Nanobody mutants against a RelE/StbE family toxin

A phenylalanine on one of the target's helices marks this binding site, with other aromatic rings and charged side chains around it. The target is a type II toxin-antitoxin system mRNA interferase toxin of the RelE/StbE family, from the Patescibacteria group, and the binder is a 120-residue nanobody.

Target sequence: MKIHFTKDFKKTYKKRVQSNNNLAKRFELRYDLFENDPTNPVLKDHALFGKLQGHRAFSTTGDIRVVYYIFKDTCYFIDIGTHNQVYGK

Starting binder: QVQLQESGGGLVQPGGSLRLSCAASGFTFSRYFMYWVRQAPEKGLEWVSTIFKDGVLIYYKDSVKGRFTVSRDNAKNTLYLQMNSLKPEDAAQYYCATLISNSNDILDYRGQGTQVTVSS

Structure prediction before any mutation:
Amino acid sequence: MKIHFTKDFKKTYKKRVQSNNNLAKRFELRYDLFENDPTNPVLKDHALFGKLQGHRAFSTTGDIRVVYYIFKDTCYFIDIGTHNQVYGK
Amino acid sequence: QVQLQESGGGLVQPGGSLRLSCAASGFTFSRYFMYWVRQAPEKGLEWVSTIFKDGVLIYYKDSVKGRFTVSRDNAKNTLYLQMNSLKPEDAAQYYCATLISNSNDILDYRGQGTQVTVSS
Repeated sequence: MKIHFTKDFKKTYKKRVQSNNNLAKRFELRYDLFENDPTNPVLKDHALFGKLQGHRAFSTTGDIRVVYYIFKDTCYFIDIGTHNQVYGK
Repeated sequence: QVQLQESGGGLVQPGGSLRLSCAASGFTFSRYFMYWVRQAPEKGLEWVSTIFKDGVLIYYKDSVKGRFTVSRDNAKNTLYLQMNSLKPEDAAQYYCATLISNSNDILDYRGQGTQVTVSS
């Protein structure tokens, strides 16, 4: 399965993650784990509903998650941030 | 044992160019994001660039964006930094780094560095 980083993900990663070494490291580790086995329970991968119907999320650390969707054979990462940042508004 | 070795530094005039290299060994280079950081005398470490393990996503510090280009060759376990239009404020010891350890300090796995000097 291919992974594509959307423009929105690139923007939120830079804003919310890039400048924090701990968050960047946690994303790096969980991204590697996700590529190898998205069903690993550590990821807490789950379907989303409501405004994000058809999307999924997995956890990197604490309150930070990655929001994505799958279309055909490509996984599109669209957002990263806290619960309020990715699900709010 | 993780080893990183930077090279390609030197003395250039303002507006000049340098190409830094970082040779990596002791870990699976292609599985890790790589970073360029720099340190001027009596200053803290300053992040310069991040490149994702597949090279698809790259970030630059705003002050170097458009002048610096990071790249990697995963087959050769080598990271590069092409530096163009160099300014006196770019003068520093440049390090490549990776976040392999559980530490929050990006310098846990860095090389000895390579000096970039820009003549005034």

Numbering is sequential along each chain and follows no antibody scheme. However believable they seem, all structures and outcomes here are computed, not measured. Each mutant is made from and compared with the working design, the best binder so far.

Problem: What does L99N do to affinity for the target?

Solution: Predicted affinity increases. In the binder's CDR3, leucine rests against target K25. Asparagine keeps that contact and adds a hydrogen bond to target E28, so an amide probably suits these charged neighbours better. Elsewhere, binder Y35 gains a hydrogen bond to E28, binder D105 gains a backbone hydrogen bond with K25, and binder I106 replaces N104 against target N22. L99N is carried forward.

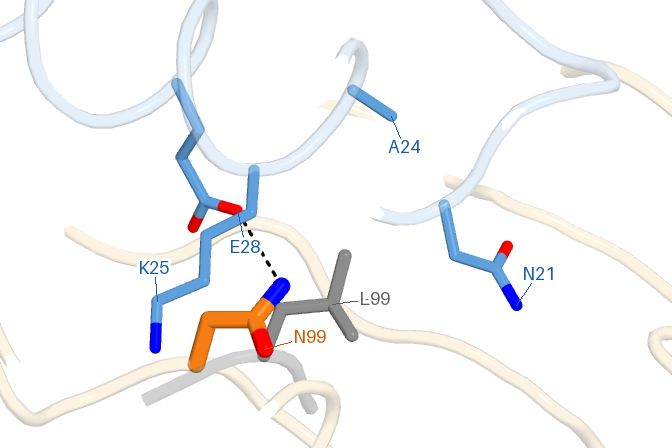
L99N, with the old side chain in gray, the new one in orange, and target N21, A24, K25 and E28 in blue. These views use one predicted model apiece and draw its polar contacts as dashes; the text counts only contacts that most of the models share.

Problem: Is there any need to worry about L57F?

Solution: Yes, binding is predicted to worsen greatly. The CDR2 leucine nestles against target F5, F9 and K10, whereas the mutant has no reliable modelled position on the target. Phenylalanine is also hydrophobic, so its larger, more rigid shape may be the difficulty. L57 stays.

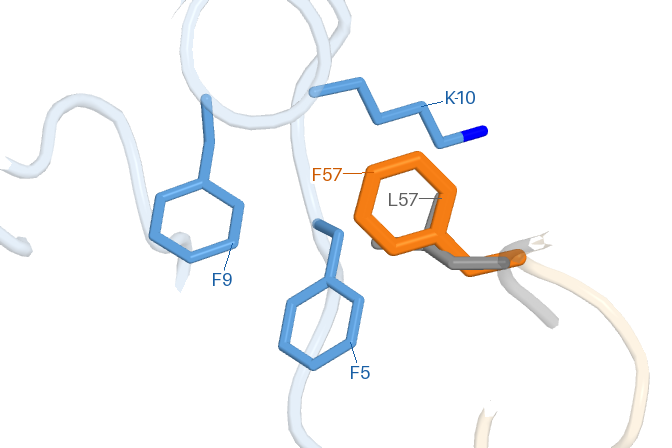
L57F beside target F5, F9 and K10.

Problem: How does F33R compare with the working design?

Solution: It falls far short in predicted affinity. Binder F33, in CDR1, lies against target F27, E28 and Y31, and with arginine no convincing complex emerges. Arginine could in principle pair with E28, but it is probably a poor partner for the two rings. F33 stays.

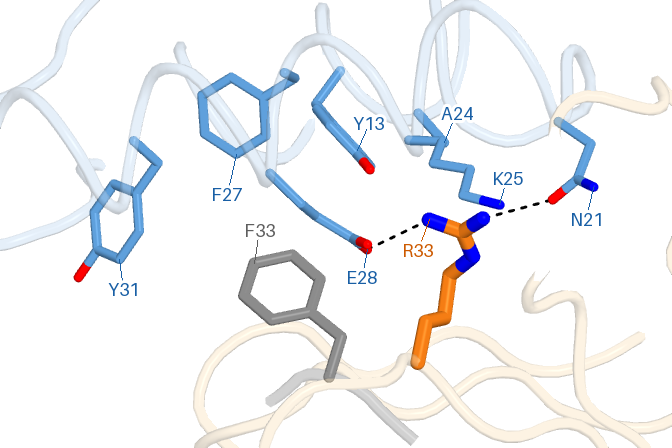
F33R with nearby target residues, including F27, E28 and Y31.

Problem: What effect does S103D have on affinity?

Solution: Computed affinity decreases. The CDR3 serine makes a backbone hydrogen bond with target K25. Aspartate keeps it and adds a salt bridge to the same lysine, so the contacts do not explain the decline. An extra charge pair is no guarantee of a gain, and S103 stays.

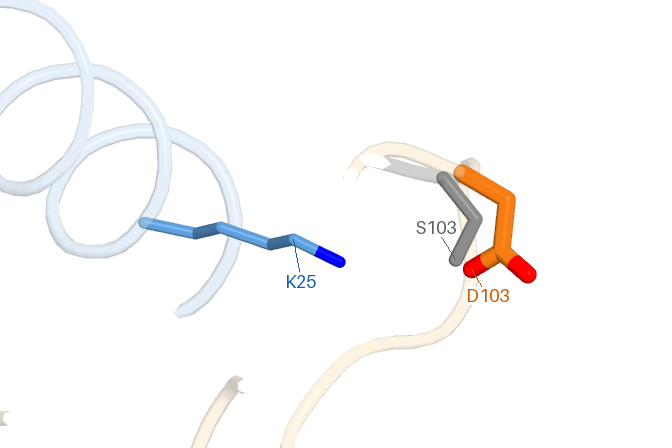
S103D next to target K25.

Problem: Should F33I be a concern for binding?

Solution: Yes, much weaker binding is expected. Phenylalanine covers target F27, E28 and Y31, but the isoleucine mutant cannot be placed with confidence. Hydrophobicity alone seems insufficient at this CDR1 position, and the mutation is dropped.

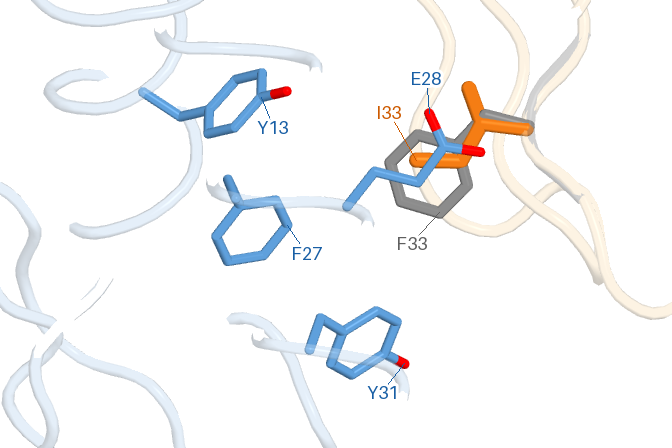
F33I laid onto the earlier design's pose, with target Y13, F27, E28 and Y31.

Problem: How does L57K measure up to the working design?

Solution: It is predicted to bind far less well. Leucine's contacts with target F5, F9 and K10 give way to an uncertain arrangement. Lysine would bring positive charge beside two rings and another lysine. Together with L57F, this suggests a need for a nonpolar side chain of moderate size, and leucine remains.

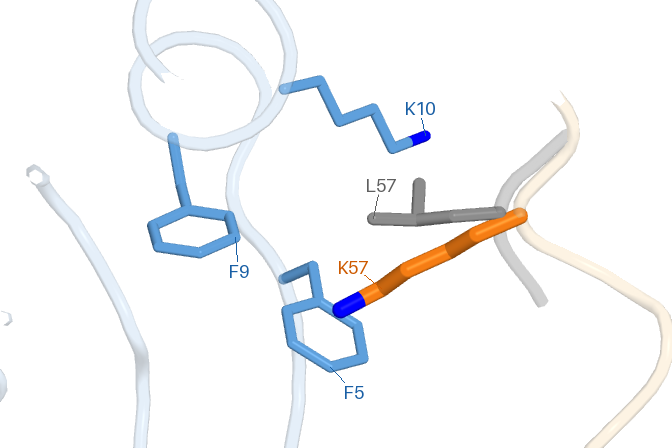
L57K laid onto the earlier design's pose, with target F5, F9 and K10.

Problem: How does F52V affect affinity?

Solution: Predicted affinity drops sharply. Binder F52, in CDR2, meets three target aromatics, F5, Y13 and F27. The valine mutant has no dependable binding geometry, perhaps because so short a side chain cannot span that cluster. F52 stays.

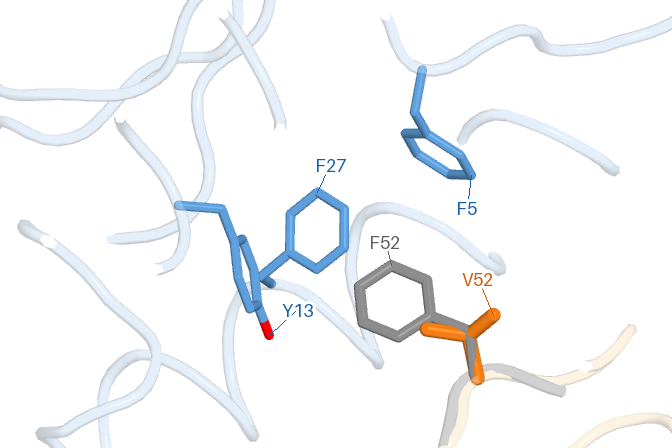
F52V superimposed on the earlier design's pose, among target F5, Y13 and F27.

Problem: Need I worry about Y35L?

Solution: Yes, modelled binding is far worse. The CDR1 tyrosine forms a hydrogen bond to target E28, which leucine's side chain cannot do, and the mutant's placement is uncertain. The missing hydroxyl is a likely cause, although the ring is lost too. Y35 stays.

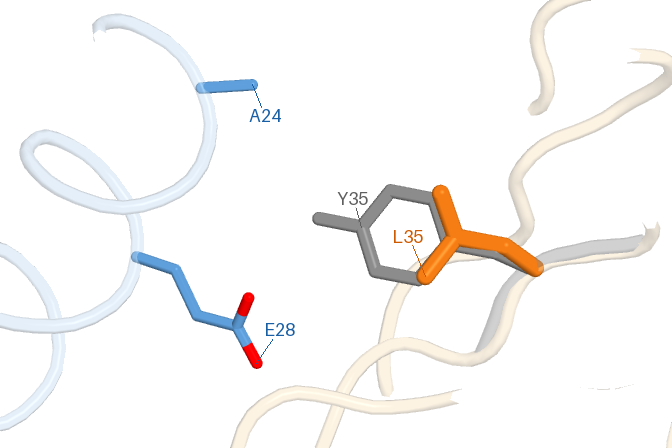
Y35L laid onto the earlier design's pose, near target A24 and E28.

Problem: Where does Y59T stand against the working design?

Solution: It trails far behind in computed affinity. This CDR2 tyrosine hydrogen-bonds to the backbone of target K10 and lies along target Y13, K14 and Q18. Threonine gives no trustworthy complex. It retains a hydroxyl but presumably lacks the reach and broad surface of the ring, and Y59 is kept.

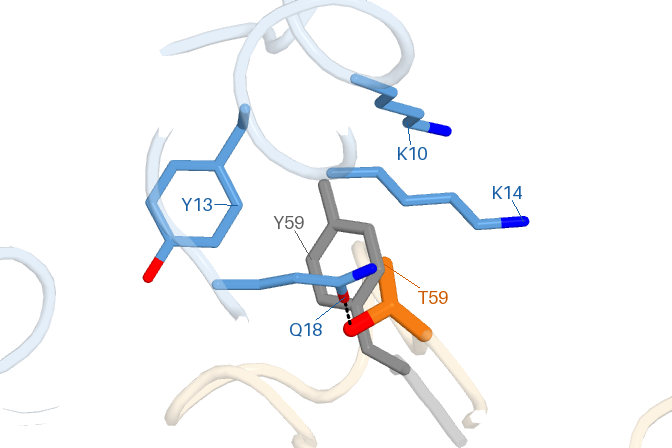
Y59T with target K10, Y13, K14 and Q18.

Problem: What happens to affinity with F33H?

Solution: It is predicted to fall steeply. Phenylalanine sits against target F27, E28 and Y31, while the histidine mutant finds no clear fit. Histidine is aromatic but smaller and more polar, which suggests that not just any ring will do. The working design is unchanged.

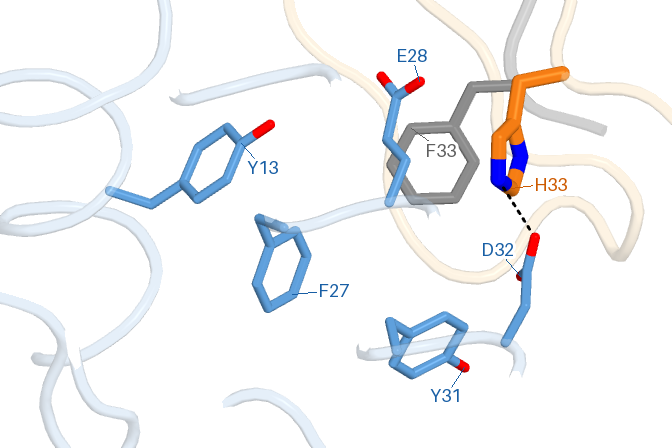
F33H beside target Y13, F27, E28, Y31 and D32.

Problem: Is F33L any cause for concern?

Solution: Yes, binding is expected to suffer badly. Leucine yields no credible complex to compare with phenylalanine's contacts at target F27, E28 and Y31. Taken with arginine, isoleucine and histidine, it points to a need for a large, flat, nonpolar surface. F33 again stays.

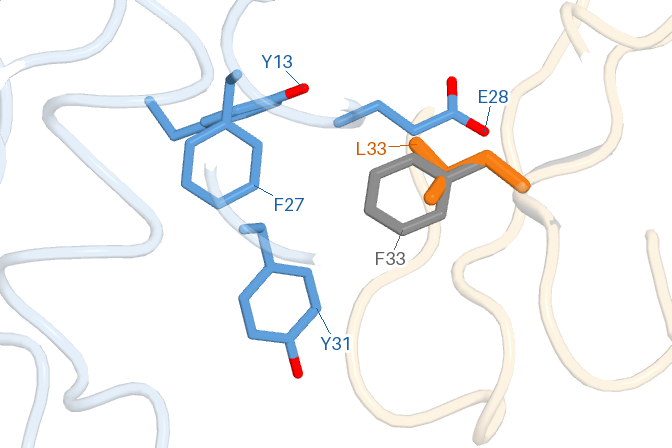
F33L superimposed on the earlier design's pose, with target Y13, F27, E28 and Y31.

Problem: How does F52L compare with the working design?

Solution: Its predicted affinity is far lower. The mutant cannot be reliably positioned, so it is unclear whether any contact with target F5, Y13 or F27 survives. Leucine is longer than valine, yet apparently still no substitute for a ring among rings. It is not adopted.

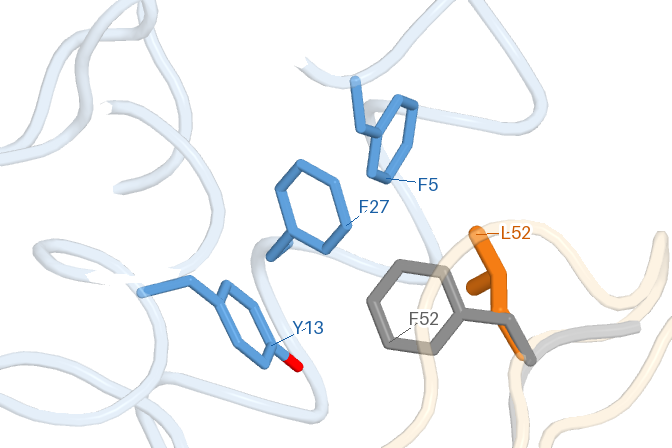
F52L among target F5, Y13 and F27.

Problem: What do K53N and V56A together do to affinity?

Solution: Computed affinity rises. Both mutations are in CDR2. Binder K53 leans on target Y31 and forms a salt bridge with target E35, and asparagine trades these for a hydrogen bond to E35. Alanine at 56 touches target F5, as valine does. Smaller side chains may let the loop settle more easily, but neither mutation can be credited alone. Both are carried forward.

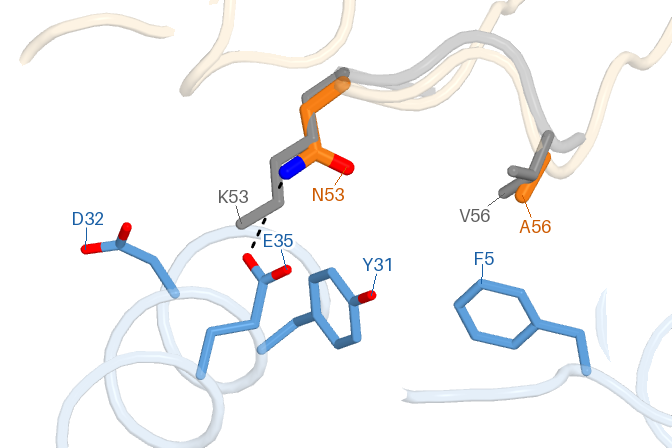
K53N and V56A with target F5, Y31, D32 and E35.

Problem: Should I worry about I106F?

Solution: No, it is predicted to enhance binding. The CDR3 isoleucine touches target N21 and N22, and phenylalanine touches only N21. Elsewhere, target K25 gains a hydrogen bond with binder S103 and a salt bridge with binder D108, while binder T50 loses its packing against target Q18. The benefit may therefore be indirect, through an adjustment of CDR3 around K25. I106F is carried forward.

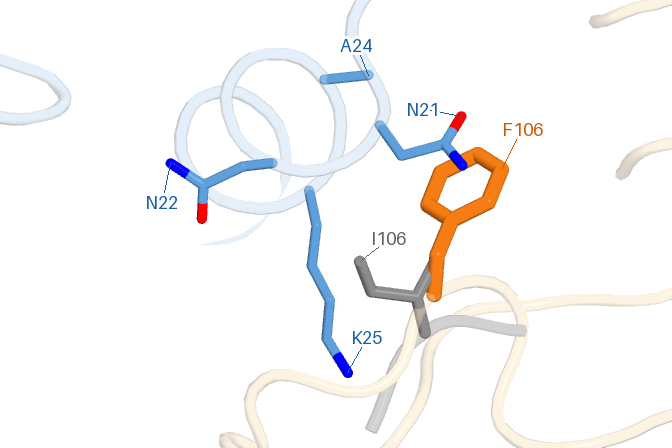
I106F near target N21, N22, A24 and K25.

Problem: How does the mutant with F33N and T50S fare against the working design?

Solution: It falls far short in modelled affinity, and its place on the target is uncertain. In the working design, binder F33 presses against target F27, E28 and Y31, whereas T50, in CDR2, only grazes target Q18. The other mutations at 33 make the lost ring the likelier cause, but this pair does not separate the two effects. Neither is kept.

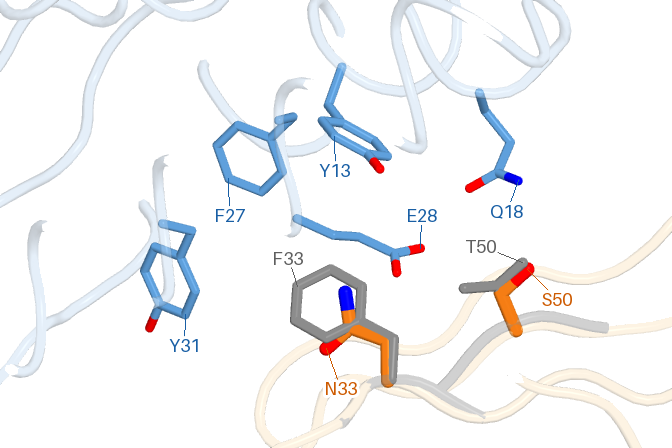
F33N and T50S laid onto the earlier design's pose, with target Y13, Q18, F27, E28 and Y31.

Problem: What does F52L do to affinity in the updated working design?

Solution: Predicted affinity again decreases greatly. This time the complex can be interpreted: leucine keeps target F5 and reaches target Y31, but loses Y13 and F27. Binder N53 also loses its hydrogen bond to target E35, and binder L57 and Y59 stop packing against target F9 and K10, respectively. The ring may thus help seat the whole of CDR2, and F52 stays.

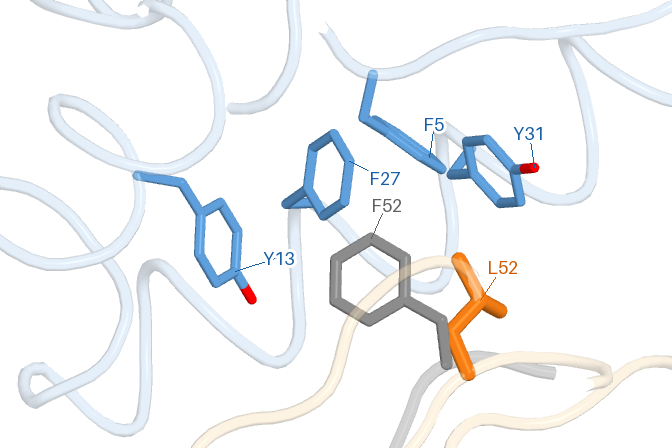
F52L with target F5, Y13, F27 and Y31.

The best design overall carries K53N, V56A, L99N and I106F. It is predicted to bind far better than the starting binder, with a confidently modelled interface.

Its sequence: QVQLQESGGGLVQPGGSLRLSCAASGFTFSRYFMYWVRQAPEKGLEWVSTIFNDGALIYYKDSVKGRFTVSRDNAKNTLYLQMNSLKPEDAAQYYCATNISNSNDFLDYRGQGTQVTVSS

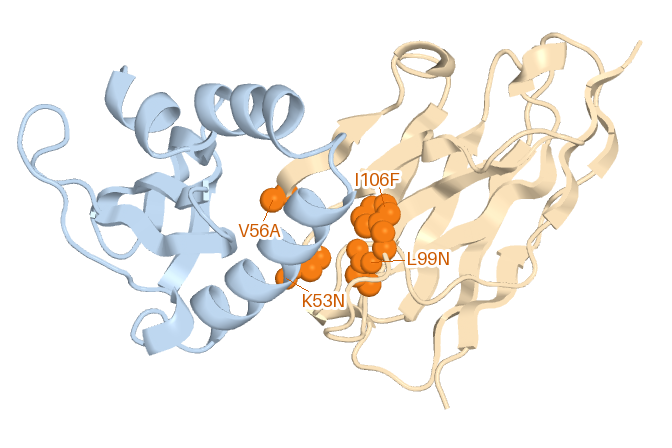
The whole final complex, with the target in pale blue, the binder in pale orange, and side chains that differ from the start as orange spheres.

Against this target, the predictions favor an aromatic core. Binder F33 covers target F27, E28 and Y31, binder F52 meets target F5, Y13 and F27, and binder Y59 combines broad packing with a hydrogen bond to the backbone of target K10. Beside them, binder position 57 does best with leucine among the residues tried.

Around that core, the predictions favor polar partners: binder Y35 and N99 for target E28, and CDR3 hydrogen bonds and binder D108 for target K25. They also favor phenylalanine at binder position 106, and N53 with A56 as a pair. The binder changes to avoid are replacing the native rings at 33, 35, 52 or 59, adding bulk or positive charge at 57, and placing aspartate at 103, despite the salt bridge it offers.